# Fitting a minibinder to the helix, strands and loops of a fungal protein

The surface covered by this binder had a varied landscape: a hydrophobic helix near the N-terminus, strands bearing acidic and aromatic side chains, and loops that presented a cluster of large rings. It belonged to an Ecp2 effector protein-like domain-containing protein from the fungal order Xylariales, and the sequence shown may be only one domain of it.

Target sequence: MHVIPFIFTAIIALSSGVRSAHYFDTFTGRTSSFCGDTTWQNETSSTAALASDCQKIADQLRQHEKKAFELYGWKEDSTDEYLGLSTVGSCVFGAKVIHNNNALPVIANGDIADIIRDAMSHFEVGGRIGASGSMQCKPDWGDYFSQEIGWRIYTYPS

The starting design, a helical minibinder of 84 residues: MTIIEQLAQAESWEELADKYIEIIFDLNKRIKEAEGKDPELVEALKDQLLFAQVLLSKFFRFFIANGGDEEVFKEAFKKHKESQ

The predicted pose of the binder on its target:
């Protein structure tokens, strides 16, 4: 009997039990792209986020394109609100898992920066930007369990 | 049998990878079967699924960082998906 796999499993299980309340973790991954094609919904208004603040998010994230957000702890019945992943000034990029979470989907800094660039190209008006969409994102450990992630570019109400 | 007891049966790193994938597929199947019938069981199964997913994520990164072959996980996924 090999003791090493058993000891590793026990150590990880104890650590993970303490962290069951977290909604995302960050890590440096093997790729800057975990997500496929996104849908688009225009949400730009006179009260939307400042495009300059959203551009700052994209610029910051491109400095570390392989850093990524792993989404977990999601219960689709408990909340439908977006979890803010990055915020600069008036701009928030948020995400949520839309269906049951049978894998921990990942969205990389590169994915987010690309979405922000394209959203501004599509929907920016008068220095303001708002958008949302959904896409399939895969977990770090495999290609077969892509999950639908909803994303949104928005501003905090307060 | 608890998730920890199932994982403890593994005798190699490759077998442990397969056990993680098997547990996730089994939990998803059991959730689908209980949905609309037993909401308390569904909630418990979703909690177990989250726990197993966090363990798998941590294990995968450790495995790859120590020279493990990611193809082990792809083969395990294919096997268990095809048995659905």
């Amino acid at each position: 009997m090999h003791v090493i796999p058993f000891i590793f499993t026990a150590i990880i299980a104890l650590s993970s039990g303490v962290r069951s309340a977290h909604y995302f973790d960050t890590f440096t991954g093997r790729t800057s792209s975990f997500c496929g094609d996104t849908t688009w919904q225009n949400e730009t208004s006179s009260t939307a986020a400042l495009a300059s603040d959203c551009q700052k998010i994209a610029d910051q994230l491109r400095q570390h394109e392989k850093k990524a957000f792993e989404l977990y702890g999601w219960k689709e019945d408990s909340t439908d609100e977006y979890l803010g992943l990055s915020t600069v000034g008036s701009c928030v990029f948020g995400a949520k898992v839309i269906h049951n979470n049978n894998a921990l989907p990942v969205i990389a800094n590169g994915d987010i920066a690309d979405i922000i660039r394209d959203a501004m190209s599509h929907f920016e008006v008068g220095g303001r930007i708002g958008a949302s969409g959904s896409m399939q994102c895969k977990p770090d450990w495999g290609d077969y369990f892509s999950q639908e992630i909803g994303w949104r570019i928005y501003t905090y109400p307060s | 049998m608890t998730i920890i007891e199932q994982l403890a049966q593994a005798e190699s790193w490759e077998e442990l990878a397969d056990k993680y994938i098997e547990i996730i597929f089994d939990l998803n199947k059991r959730i689908k079967e209980a949905e609309g019938k037993d909401p308390e069981l569904v909630e418990a199964l979703k909690d177990q699924l989250l726990f197993a997913q966090v363990l798998l994520s941590k294990f995968f990164r450790f495995f790859i960082a120590n020279g493990g072959d990611e193809e082990v996980f792809k083969e395990a996924f294919k096997k268990h998906k095809e048995s659905q």

All structures here were modelled and all effects on binding predicted, with nothing measured. Each mutant was made from the best design so far, called the reference, and compared with it.

At the start, the binder's third helix ran across the site, reaching the target's helix, strands and loops. Its second and fourth helices met the aromatic loop containing target W141, Y144 and F145. Both chains had a glutamate at position 70, distinguished below as target E70 and binder E70.

## The third helix and the target's strands

The first mutant combined L50F, R61A and F62W, and was predicted to destabilize the complex. In the reference, binder R61 lay against target F27 and formed salt bridges with target E70 and D140. Binder F62 rested on target F8, while L50 only grazed target G73 and L104. The mutant could not be placed reliably on the target, so its contacts were unknown. Losing the arginine's charge was a plausible cause, although either larger side chain could have contributed.

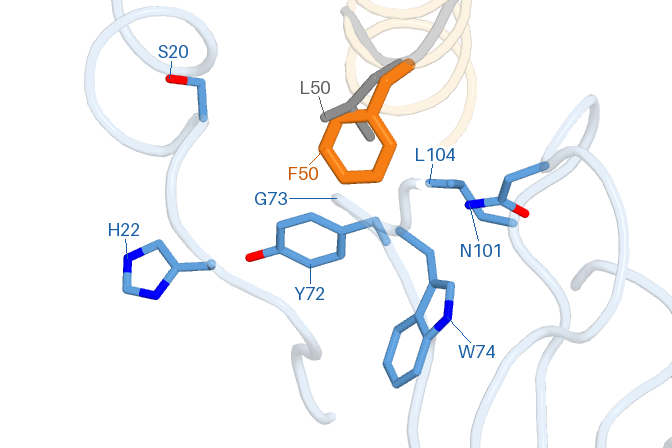
L50F near target Y72, G73 and L104, with the mutant laid onto the earlier pose, the old side chain in gray, the new one in orange and target residues in blue. In every panel, a dashed line is a polar contact in that particular model; the text counts only contacts that most of the models share.

E11M, R61L and E70K together made the design less likely to bind, by the model. Binder E11 had touched target H2, and binder E70 had paired with target R30. Again no dependable pose emerged. Leucine cannot replace an arginine's salt bridges, and lysine would bring a positive charge toward R30, so poorer charge matching may have hurt at both places.

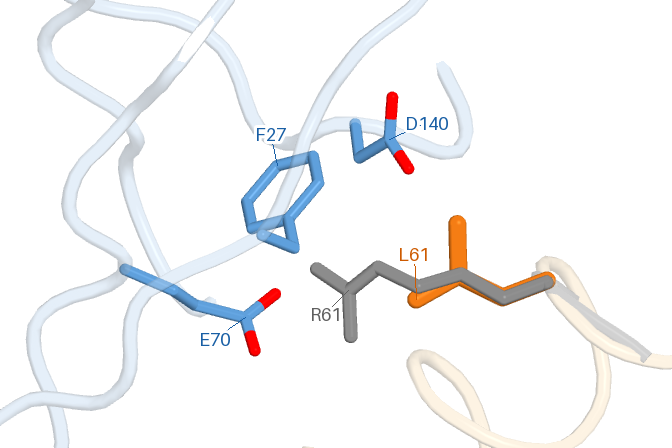
R61L beside target F27, E70 and D140, with the mutant laid onto the earlier pose.

The combination of E43D, R61N and K81E gave a predicted loss. Binder E43 had formed a salt bridge with target K75, and K81 had just brushed target Y144. The mutant's position was too uncertain to read, but asparagine, being short and neutral, seemed a poor substitute for an arginine serving neighbouring acids. The starting design remained the reference.

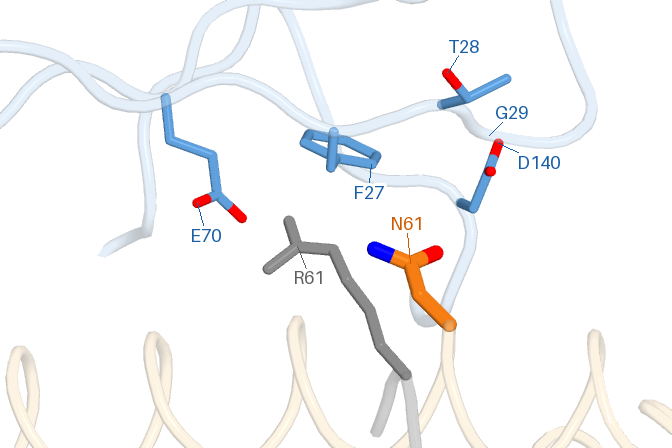
R61N with target F27, E70 and D140 among the surrounding residues.

## The fourth helix, the aromatic loop and target R30

F77Q alone was predicted to stabilize the complex greatly, and this mutant became the reference. The phenylalanine, on the binder's fourth helix, had leaned on target W141 and Y144. Glutamine kept those contacts, added target G142, and hydrogen-bonded to the backbone of W141 and D143. Elsewhere, binder R61 settled against target D140. The loop's rings might suggest a purely hydrophobic partner, but its backbone also offered polar groups, and the amide probably helped by satisfying them.

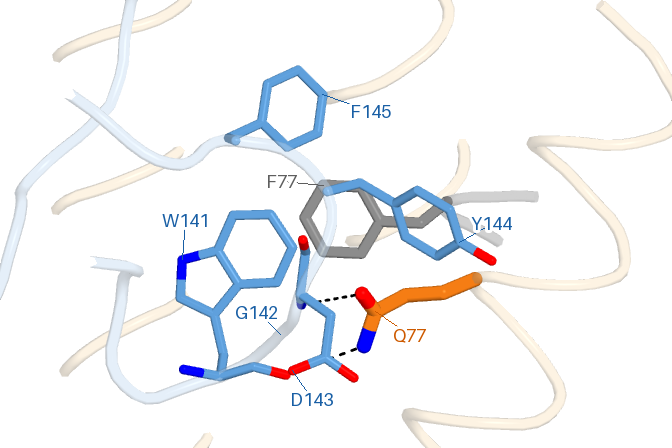
F77Q beside the target loop from W141 to F145.

Binder E70A, also made alone, brought a predicted loss. The glutamate's salt bridge with target R30 disappeared, leaving an alanine that hardly reached it. Binder R61 also lost its close packing with target D140, while binder K46 picked up a contact with target N102. The simplest inference was that the charge pair helped hold this side of the interface.

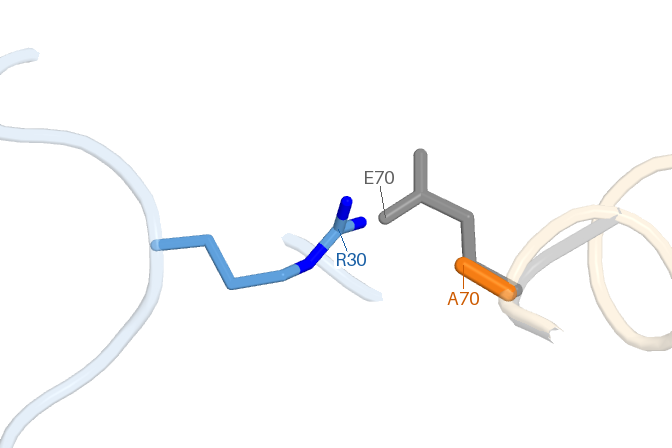
Binder E70A opposite target R30, with the old binder laid onto the new pose.

With I24F, R61H and I64E, the design was much less likely to bind, by the model. Binder F24 extended its position's reach from target W141 and F145 to N102 and A103. Binder E64 stayed against target R30 and added a salt bridge to it, but sat close to the like charge of target D140. Binder H61 still touched target F27, yet offered target E70 and D140 hydrogen bonds in place of salt bridges. Less positive and more negative charge beside these acids may have outweighed the added contacts, though no mutation could be blamed separately.

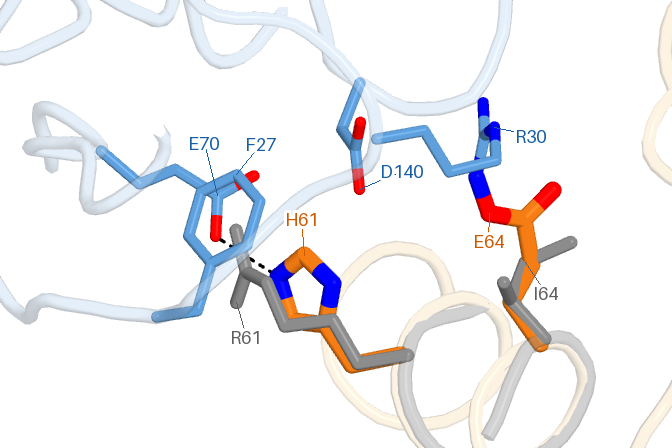
R61H and I64E near target F27, R30, E70 and D140, with the old binder laid onto the new pose.

I64L left predicted binding essentially unchanged and was not kept. Leucine lay against target R30 just as isoleucine had, suggesting that this spot was indifferent to how the side chain branched.

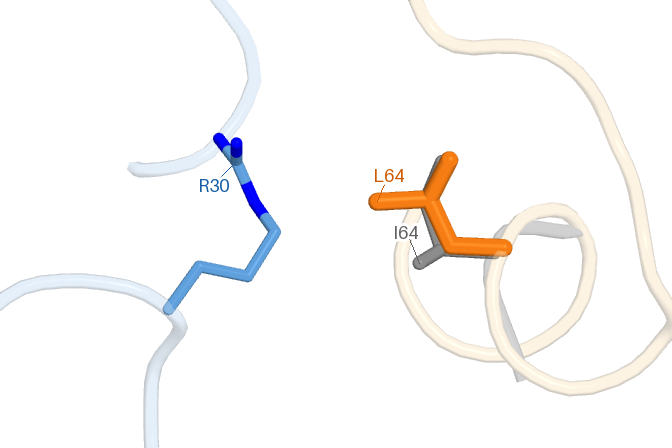
I64L next to target R30, with the old binder laid onto the new pose.

Q77W produced a large predicted loss. Tryptophan touched target W141, Y144 and F145, but the glutamine's hydrogen bonds to the loop backbone were gone. The binder shifted, and its second helix gave up contacts from I24 and N28 to target F145 and from F25 to target Y144. The bulky ring apparently cost both the polar attachment and some of the neighbouring fit.

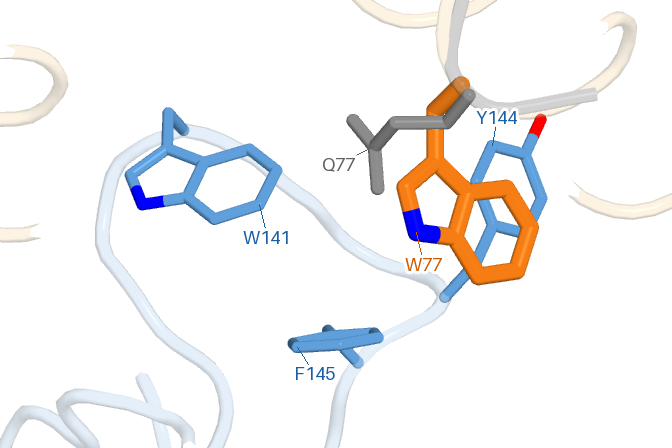
Q77W among target W141, Y144 and F145, with the old binder laid onto the new pose.

A mutant carrying Q6R, F63Y and Q77F was predicted to destabilize the complex strongly. Binder positions 6 and 63 had no consistent contact with the target before or after. The restored F77 touched only target Y144, without the backbone hydrogen bonds, and binder R61 no longer packed closely with target D140. Since F77Q had been tested alone, its reversal was the likeliest explanation.

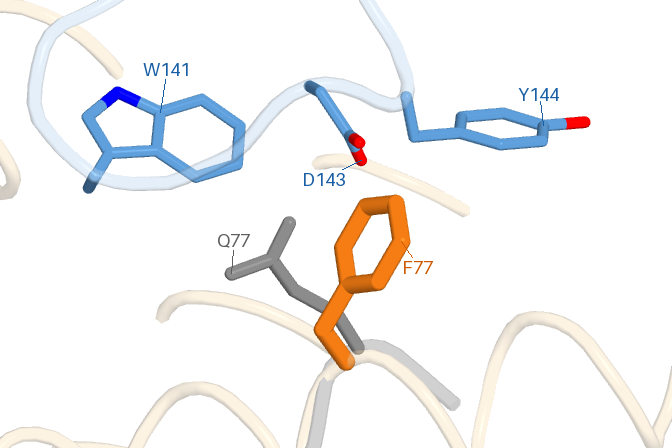
Q77F near target W141, D143 and Y144, with the old binder laid onto the new pose.

## Around target W141 and the N102 loop

I21V, L56I and F73L together made binding far less likely, by the model. All three original residues had touched target W141, although F73 did so only lightly. Afterwards I56 still did, but V21 met target F145 instead and L73 had no lasting partner. Binder F25, N28 and L49 lost loop contacts, and binder E43 approached the like charge of target E76. New contacts with target N101 and K75 apparently did not make up for the disturbed packing.

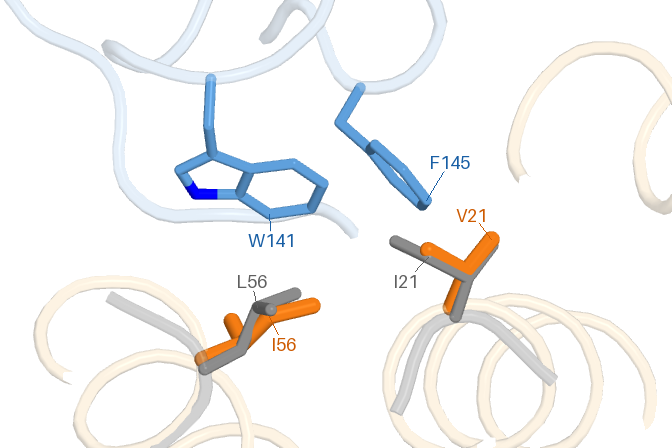
I21V and L56I beside target W141 and F145, with the old binder laid onto the new pose.

I21V, this time with K46R and A52L, gave a predicted gain, and all three were carried forward. Binder V21 stayed on target W141. Position 46 exchanged a salt bridge with target E76 for packing against target N102, while position 52 made no regular target contact in either form. Binder Q53 gained a hydrogen bond to W141, and binder K58 lost its salt bridge with target D25. These trades did not clearly explain the gain, but they showed that valine at 21 could be accommodated.

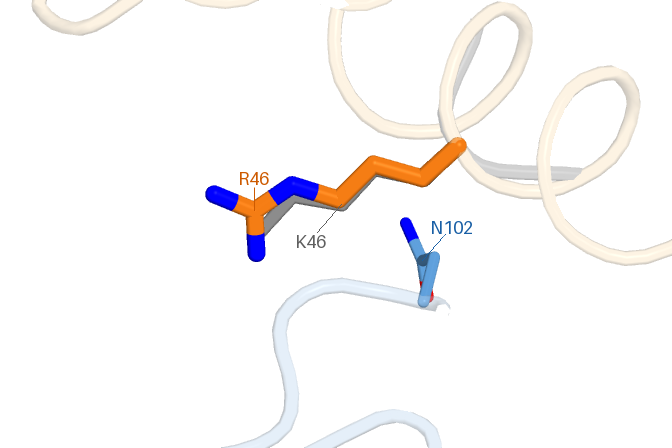
K46R near target N102, with the old binder laid onto the new pose.

For F51V, K58N and F60W, the result was a large predicted loss. Binder V51 newly touched target I11, neither residue at 58 held a steady contact, and W60 lay against target D140 and W141 as F60 had. However, the binder moved, breaking the hydrogen bond from its Q53 to W141 and the salt bridge from its E70 to target R30. The larger ring may have forced that movement, although it was not tested alone.

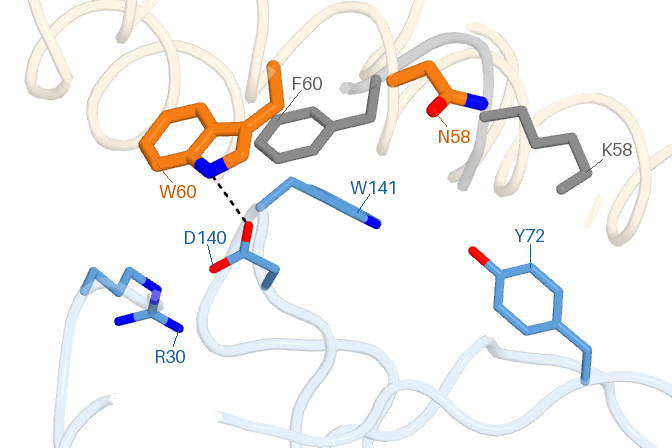
F60W and K58N with target R30, Y72, D140 and W141.

I24A, L50F and Q53H were jointly predicted to stabilize the complex, making this mutant the new reference. Where binder L50 had touched target K75, F50 lay against target Y72, N102 and L104. Binder H53 gave up the hydrogen bond to target W141 but kept the packing on it and on N102 through L104, and added target F145. The smaller binder A24 let go of W141 while retaining F145, and the salt bridge from binder K58 to target D25 returned.

The new rings plausibly filled the space among these loops better, though the credit belonged to the set. L50F had also appeared in the first mutant, which suggested that its companions or its surroundings there had been the problem.

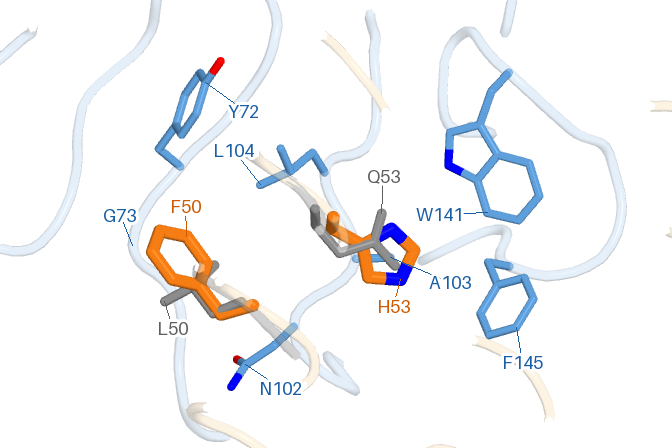
Q53H and L50F among target Y72, N102, A103, L104, W141 and F145.

## Target F145 and the acidic patch

Combining A24Y, R61Y and binder E70D left the design much less likely to bind, by the model. The reference had A24 against target F145, R61 bridging target E70 and D140, and binder E70 paired with target R30. No trustworthy placement was found for the mutant. Tyrosine removed the positive charge at 61, as every earlier substitution there had, but crowding at 24 or the shorter acid could also have mattered.

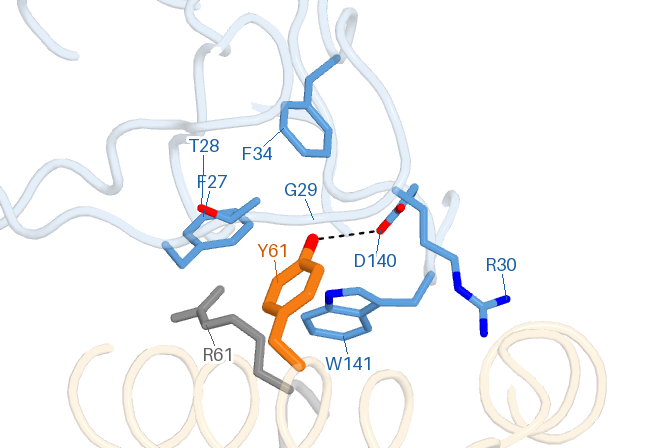
R61Y near target F27, R30, D140 and W141.

L49Y, L55K and K78R led to a steep predicted loss. Binder Y49 turned faint contacts with target N101 and N102 into firmer ones and reached target F145, while R78 skimmed target Y144 as lysine had. Binder L55 had lightly touched T9 and A13 on the target helix, whereas K55 found no stable partner. The pose shifted, and binder K58 parted from target D25. A charge facing that hydrophobic helix was one possible cause, and extra bulk at 49 another.

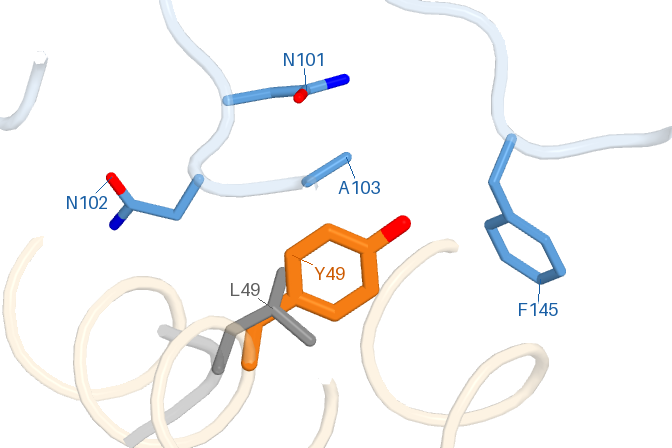
L49Y beside target N101, N102, A103 and F145.

The set E11A, N28E and F60W was predicted to destabilize the complex severely. Binder E11 had only grazed target H2, N28 had rested on target F145, and F60 had covered target D140 and W141. The mutant's pose was too doubtful to assign contacts. F60W had now featured in two large predicted losses, which cast suspicion on its size, but placing a charge beside F145 might also have been costly.

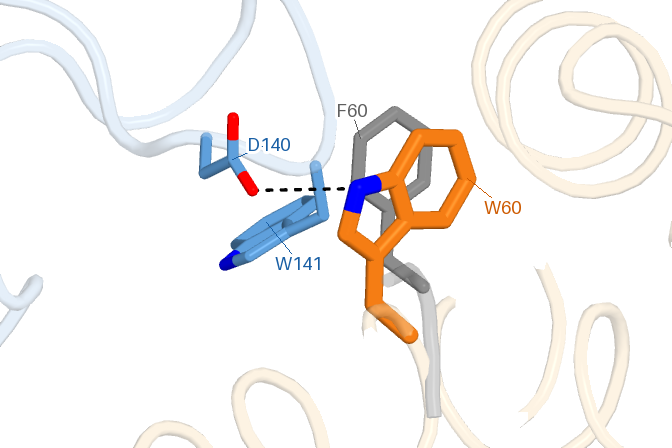
F60W next to target D140 and W141.

## The interface as a whole

The best design was the mutant that introduced I24A, L50F and Q53H, having inherited F77Q, I21V, K46R and A52L. By the model, it was far more likely to bind than the starting design, and its interface was predicted with confidence.

Final sequence: MTIIEQLAQAESWEELADKYVEIAFDLNKRIKEAEGKDPELVEALRDQLFFLHVLLSKFFRFFIANGGDEEVFKEAQKKHKESQ

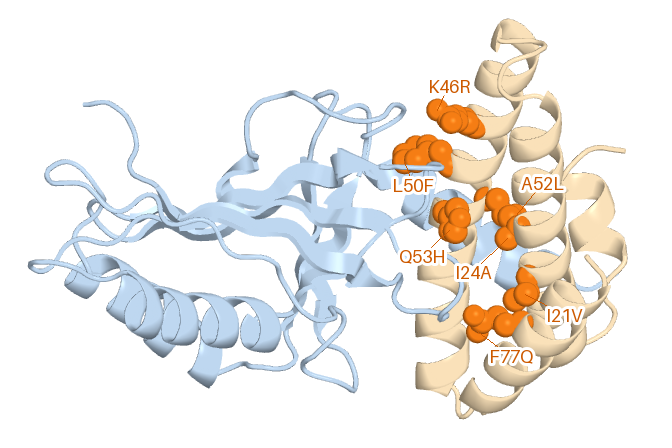
The whole final complex, with the target in pale blue, the binder in pale orange and side chains that differ from the start as orange spheres.

The predictions favored a binder that met the target's aromatic loop with both packing and hydrogen bonds. The clearest evidence was for glutamine at binder position 77, which bonded to the loop backbone where phenylalanine and tryptophan did not. Around it, binder V21, L56, F60 and F73 gave target W141 a hydrophobic surround, while A24, F25 and N28 met target F145. Rings at binder 50 and 53, against target N102 and L104, were favored in combination with a small residue at 24.

The predictions also favored matched charges: arginine at binder 61 for target E70 and D140, and glutamate at binder 70 for target R30. Every mutant lacking R61 gave a predicted loss, although each carried other mutations too. Binder D47 and K58 added salt bridges to target K75 and D25, and F62 covered F8 on the target helix.

The changes to avoid, by the model, were an aromatic ring at 77 and removal of the charges at 61 or 70. More tentatively, the predictions argued against tryptophan at 60, lysine at 55 and an added acid beside target D140.